# A minibinder for a pyrin domain-containing protein from Characoidei

Target sequence: MTTICKVLIDILDDLTGKDFKRFKWYMTDGKLNDIKSIARSKLENTSVEETVDLMIDQYKQDAGEVAEKILKNMEQNNLAEQLKNKLSEGTK

Starting binder: SEYEASALNDFENILYLLKYRAAKRKKKKPSAKDVRKDIRAAKRMFKRRAKRYKGKSAKAAKLLKRYKRMVLRLLKRRLKAAQ

Here is the predicted structure of the unmutated complex.
Amino acid sequence: MTTICKVLIDILDDLTGKDFKRFKWYMTDGKLNDIKSIARSKLENTSVEETVDLMIDQYKQDAGEVAEKILKNMEQNNLAEQLKNKLSEGTK
Amino acid sequence: SEYEASALNDFENILYLLKYRAAKRKKKKPSAKDVRKDIRAAKRMFKRRAKRYKGKSAKAAKLLKRYKRMVLRLLKRRLKAAQ
Repeated sequence: MTTICKVLIDILDDLTGKDFKRFKWYMTDGKLNDIKSIARSKLENTSVEETVDLMIDQYKQDAGEVAEKILKNMEQNNLAEQLKNKLSEGTK
Repeated sequence: SEYEASALNDFENILYLLKYRAAKRKKKKPSAKDVRKDIRAAKRMFKRRAKRYKGKSAKAAKLLKRYKRMVLRLLKRRLKAAQ
């Protein structure tokens, strides 16, 4: 079982619908300058699991770092910390 | 090979995503409509991954197609049982 896939699903499933849409918005062009964007049309109306699928496809081993950066930009520091801790447990 | 290990990881990720979809429904048994949605999702997931190997590793592409057939066979059996 892939640890990063499970961790991302758990974290994103805890977001409200508004926050989930904002999370996806940060992955679109022009929002964060140090990540490769995902086309807005690909992210439109995606579920949590579809979004995680796209993130792992696009970012591969960096998907966890990308998610953490987005959560920090959203002021979701508790979730960013939870994600970091869960990834640390799975990669040790 | 690096590509073959990646194809196995893709397979494991897809299995987990499909398991999550089923659990999210909070149903004892899926309807035929639910299973048809899962089949479409699985096809999209495998199609997305197939691009990684096209022109890179014929062996990995072949493995991914084999994994796709395994998953679709399982889901089609579930569809028949739900009808």

Every structure and outcome here comes from computational prediction, and none was measured in an experiment.

## Contacts with the target's C5, D53 and I56

Round 1 made the swaps L17A and R52M in the starting binder, the first parent, and was predicted to weaken binding. Binder L17, on helix 1, had rested against target C5, E49 and D53. On helix 2, R52 had formed a salt bridge with target D57 and a hydrogen bond to the I56 backbone. The variant could not be placed reliably, and either the smaller side chain or the lost charge may have been responsible.

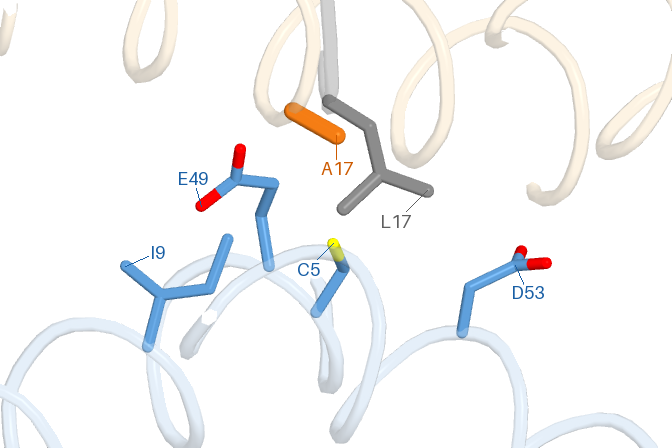
L17A is shown with the old side chain in gray, the new one in orange and target C5, I9, E49 and D53 in blue. Each close-up shows one of several predicted models, with close polar atoms joined by dashes; the text follows the consensus of the predictions, so the two can differ.

Round 2 tried N13D alone, which was expected to give a stronger binder. The asparagine, on helix 1, had only grazed target T2, C5 and I56, whereas the aspartate settled against C5. Binder Y20 also reached target V48 and binder M45 met D53, though binder K24 lost its salt bridge to E49. The two side chains are similar in size, so the carboxylate may have helped seat the helix. This variant became the parent.

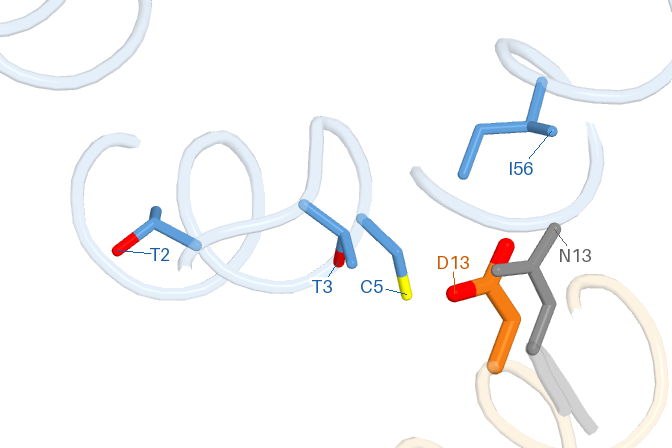
N13D is shown beside target T2, T3, C5 and I56.

In round 3, M45L with R52G was predicted to weaken binding greatly. Binder M45 had lain against target D53, and R52 had hydrogen-bonded to the backbone of target I56. No dependable pose emerged. Glycine removes the side chain and tends to destabilize helices, a plausible cost that could not be separated from the effect of the branched leucine.

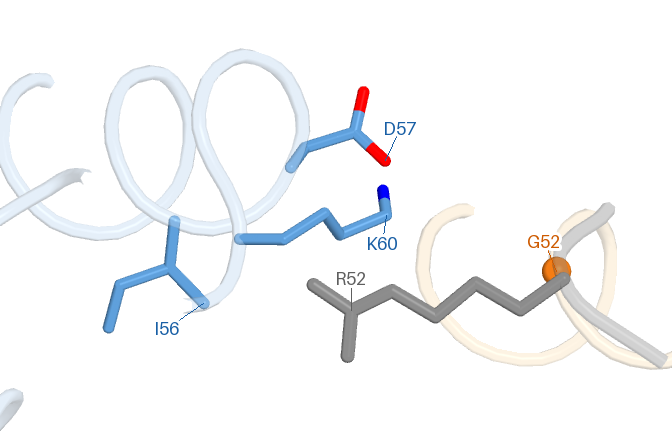
R52G is shown with target I56, D57 and K60.

Round 4 combined D13G and R49A, and the result was expected to be a much weaker binder. The swaps removed the side chains behind binder D13's contact with target C5 and binder R49's salt bridge to target D53. The binding position became uncertain, perhaps because both helices lost an attachment point together.

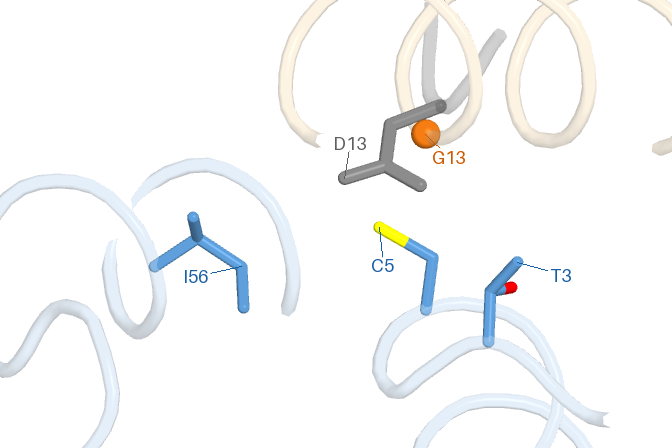
D13G is shown near target T3, C5 and I56.

L17R and Y20M, in round 5, brought a large predicted loss of binding. Binder L17 had sat among target C5, I9, E49 and D53, while Y20 had covered I9, V48 and E49 and hydrogen-bonded to the target's D13. The variant had no trustworthy placement. Arginine may fit poorly against the nonpolar C5 and I9 despite the nearby acids, and methionine lacks tyrosine's ring and hydroxyl.

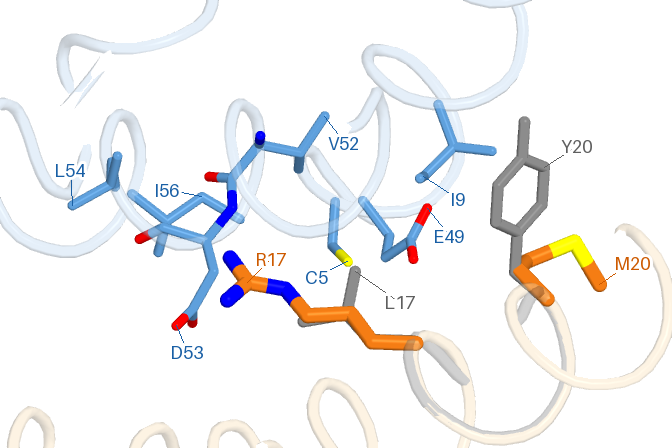
L17R and Y20M are laid onto the earlier design's pose, with target C5, I9, E49, V52, D53, L54 and I56.

## Helix 1 along the target's I9 and E49

Round 6 paired Y16N with R21K and was predicted to weaken binding. Binder Y16 had leaned on target K6 and I9, but asparagine held no lasting contact. The lysine still touched target E49, though the salt bridge at this position now went to target D13. The binder shifted, and its Y20 traded a hydrogen bond with target D13 for one with D10. Losing the ring at position 16 may have let the helix slide.

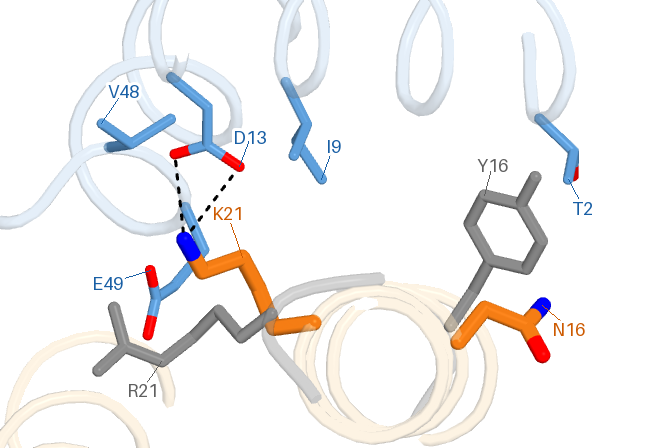
R21K and Y16N are shown with the old binder laid onto the new pose, near target T2, I9, D13, V48 and E49.

Round 7 introduced R21A and R44K, a pair predicted to strengthen binding. Alanine gave up the salt bridge to target E49 but still touched that residue, and the lysine on helix 2 kept the bridge to target E50. Binder N9 gained contact with target T2, while binder E12 met target M1 and hydrogen-bonded to its backbone. A small residue at position 21 may have let helix 1 settle differently, although neither swap was tested alone. Both passed into the new parent.

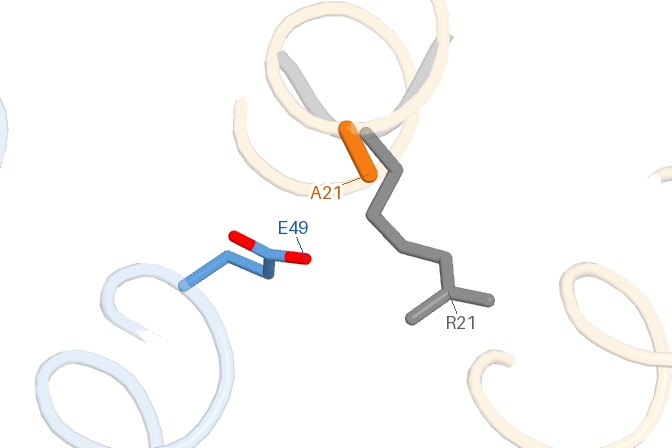
R21A is shown next to target E49.

With Y16W and L17I, round 8 was expected to yield a far weaker binder. Binder Y16 had contacted target M1, K6 and I9, and L17 had nestled among C5, I9, E49, V52 and D53. The prediction no longer settled on a pose. Both replacements kept nonpolar bulk, so shape probably mattered: tryptophan is larger, and isoleucine branches closer to the backbone.

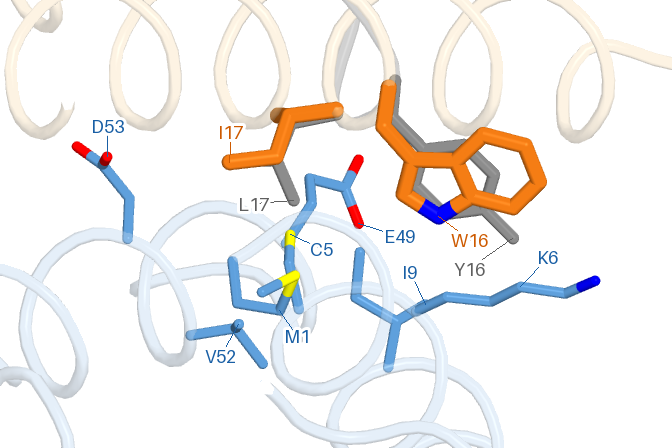
L17I and Y16W are shown with target M1, C5, K6, I9, E49, V52 and D53.

## Helix 2 along the target's D53 and D57

Round 9 tested R48W by itself, and predicted binding fell sharply. Binder R48 had made a salt bridge with target D53 while lying along L54 and D57. With tryptophan, the binder's placement was unreliable. A rigid, neutral ring apparently could not replace a flexible, positive side chain on this acidic surface.

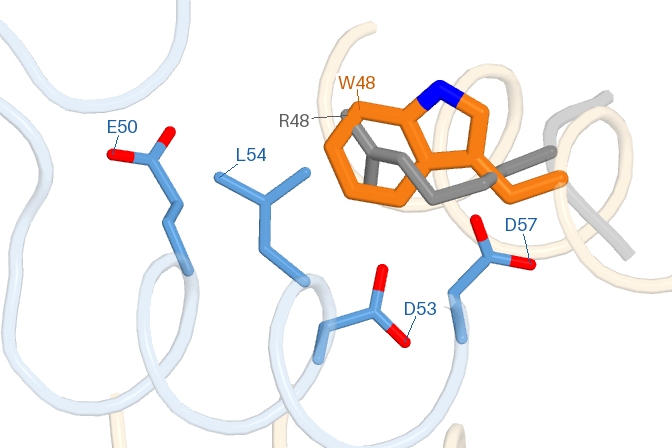
R48W is shown against target E50, D53, L54 and D57.

In round 10, R49K with R52F left predicted binding essentially unchanged. Lysine kept R49's salt bridges to target D53 and D57 but lost its hydrogen bond to the D53 backbone. Phenylalanine gave up R52's bond to the target I56 backbone and rested against K60, removing a close approach of like charges. Binder R48 gained a bridge to D57. Gains and losses may have cancelled, and the parent was retained.

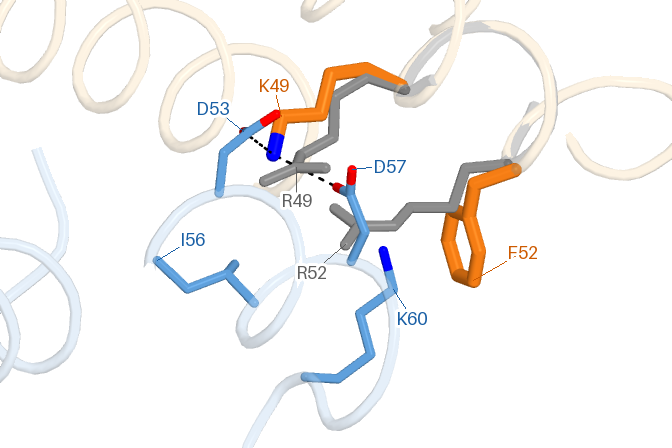
R49K and R52F are shown with target D53, I56, D57 and K60.

## Around the target's T2 and E50

The single swap D13Y in round 11 was predicted to weaken binding severely. In the parent, binder D13 had tucked against target T2 and C5, hydrogen-bonding to both the side chain and backbone of T2. The tyrosine variant found no convincing position. This spot beside the start of the target chain seemed to suit a compact hydrogen-bond acceptor, with little room for a ring.

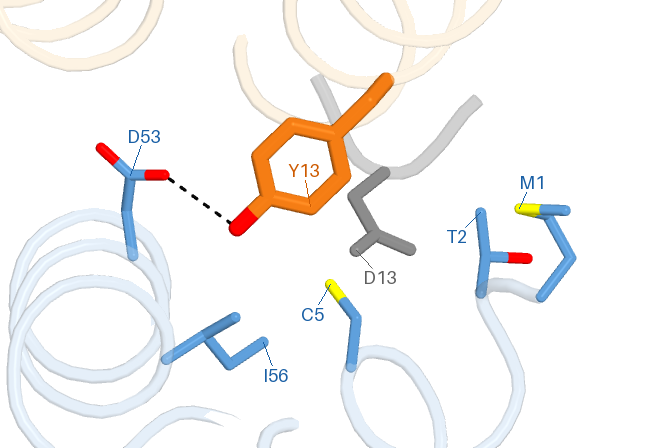
D13Y is shown among target M1, T2, C5, D53 and I56.

Round 12 brought A41F and K80R, and the variant was expected to be a stronger binder. On helix 2, A41 had made no sustained contact, while phenylalanine reached target E49 and E50. Position 80, on helix 3, had no stable target contact before or after. Binder E12 and Y16 stopped resting against target M1, and binder D13 lost its bond to the T2 backbone. The ring, perhaps covering the glutamates' nonpolar stems, was the likelier contributor but was not tested alone. This became the parent.

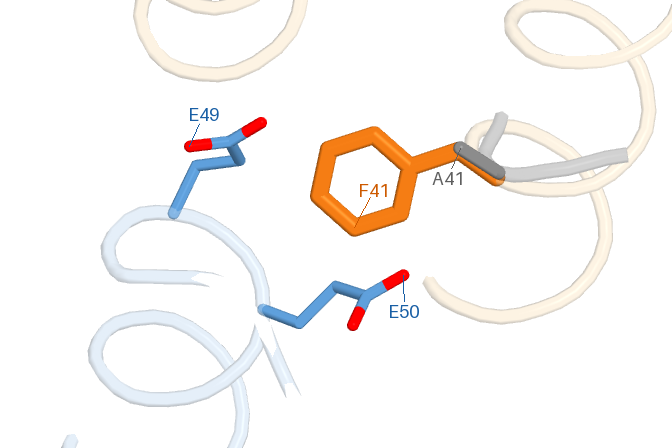
A41F is shown beside target E49 and E50.

## The target's acidic face and I9

R49N, alone in round 13, caused a large drop in predicted binding. Binder R49 had bridged target D53 and D57 and hydrogen-bonded to the D53 backbone, but asparagine only brushed D57. Binder R48 gained a bridge to D57 yet left L54, and R52 lost its bond to the target I56 backbone. Given that lysine had preserved the bridges in round 10, position 49 appeared to need both reach and positive charge.

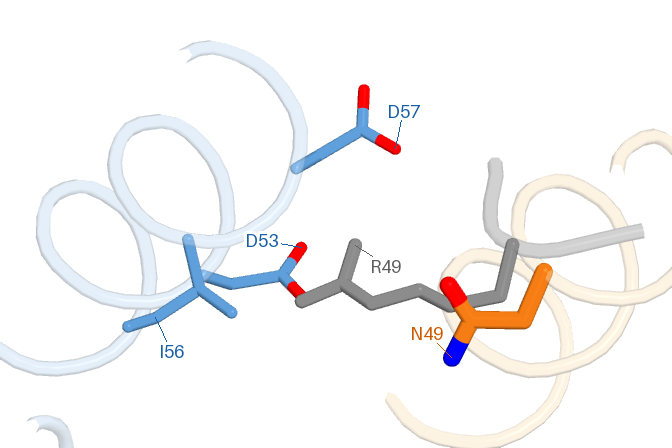
R49N is shown with target D53, I56 and D57.

Round 14 combined Y16H and R48M, giving what was expected to be a much weaker binder. Binder Y16 had covered target K6 and I9, and R48 had paired with target D53. No reliable complex was predicted. Histidine offers a smaller, more polar ring, and methionine cannot form a salt bridge, so either could have contributed.

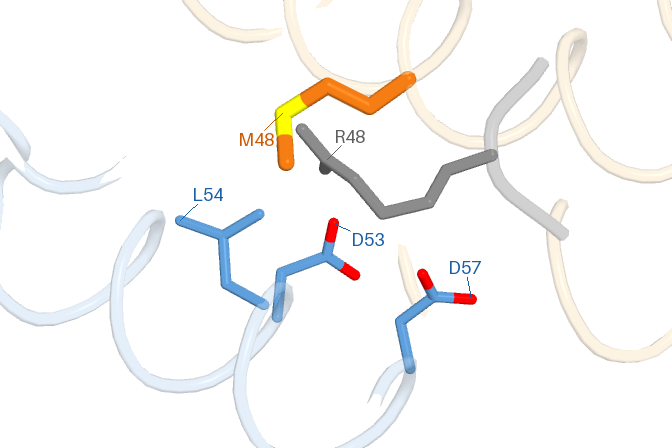
R48M is shown near target D53, L54 and D57.

Round 15 returned to R48W, now in the parent carrying F41, and it was again predicted to weaken binding greatly. This time a pose was obtained, in which tryptophan only skimmed target L54 and D57 and the bridge to D53 was gone. Neighboring binder R49 also lost its hold on D57 and its bond to the D53 backbone. The ring thus seemed to disturb the adjacent arginine as well.

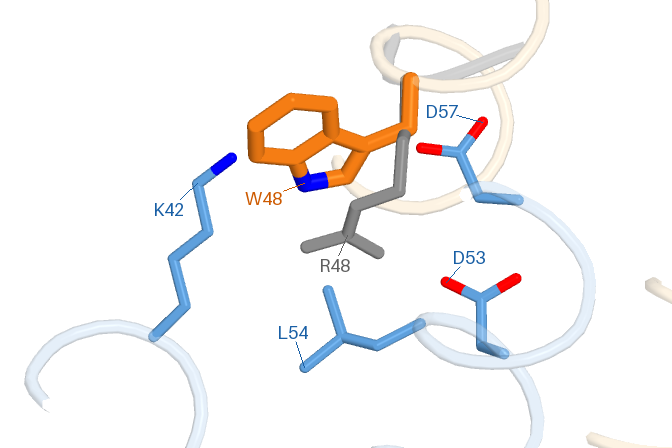
R48W is shown with target K42, D53, L54 and D57.

For Y20L with A21K, in round 16, the prediction was far weaker binding. Binder Y20 had lain over target I9 and E49 and hydrogen-bonded to target D13, while A21 had touched E49. The variant's position was unresolved. Leucine cannot make that hydrogen bond, and any attraction between lysine and E49 evidently did not compensate.

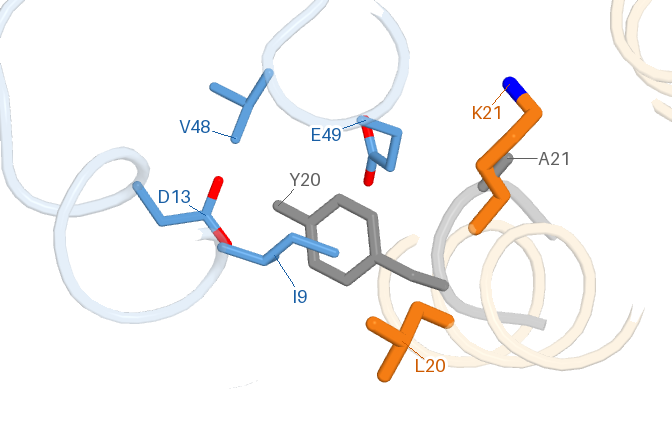
Y20L and A21K are shown with target I9, D13, V48 and E49.

Round 17 paired F41H with R48M and was expected to produce a much weaker binder. Binder F41 had rested on target E49 and E50, and R48 had contacted D53, L54 and D57. The variant lacked a credible pose. Every replacement of R48 had removed its charge and fared poorly, which pointed to that swap, though the histidine's share remained unknown.

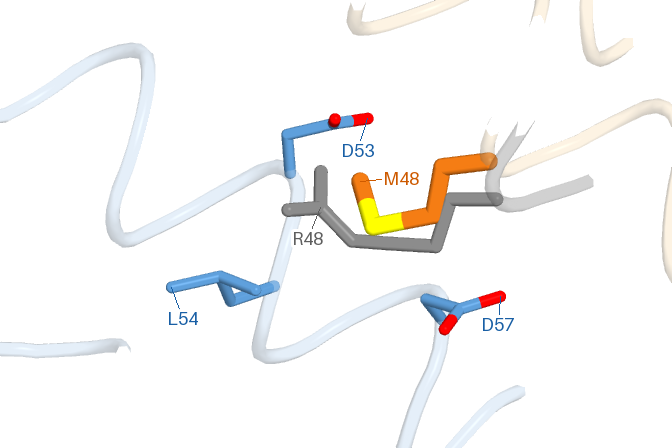
R48M is shown facing target D53, L54 and D57.

## What the target wants from a binder

The best design was the parent from round 12, carrying N13D, R21A, A41F, R44K and K80R. Its interface was predicted with confidence, and it was expected to be a far stronger binder than the starting design.

Final binder: SEYEASALNDFEDILYLLKYAAAKRKKKKPSAKDVRKDIRFAKKMFKRRAKRYKGKSAKAAKLLKRYKRMVLRLLKRRLRAAQ

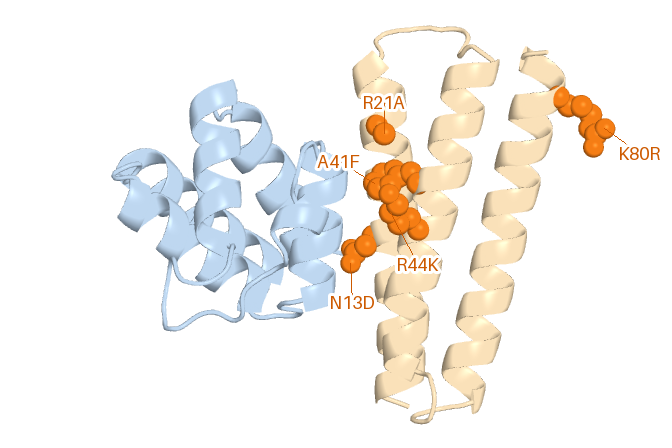
The whole final complex is shown with the target in pale blue, the binder in pale orange and side chains that differ from the start as orange spheres.

On binder helix 1, the predictions favor a compact aspartate at position 13, beside target T2 and C5. They also favor Y16, L17 and Y20 around target I9, with the Y20 hydroxyl reaching target D13, although these positions were only changed in paired swaps. Alanine appears sufficient at position 21.

On helix 2, they favor long, positive side chains facing target D53 and D57: arginine at position 48, and arginine or possibly lysine at 49. Phenylalanine at 41 appears to suit target E49 and E50. Position 52 accepted phenylalanine alongside R49K, so its charge may be dispensable.

The clearest things the predictions advise against are a bulky ring at binder position 13, tryptophan at 48 and a short, neutral residue at 49. With less certainty, they also discourage glycine in the contact helices and reshaping the tyrosine and leucine cluster around target I9.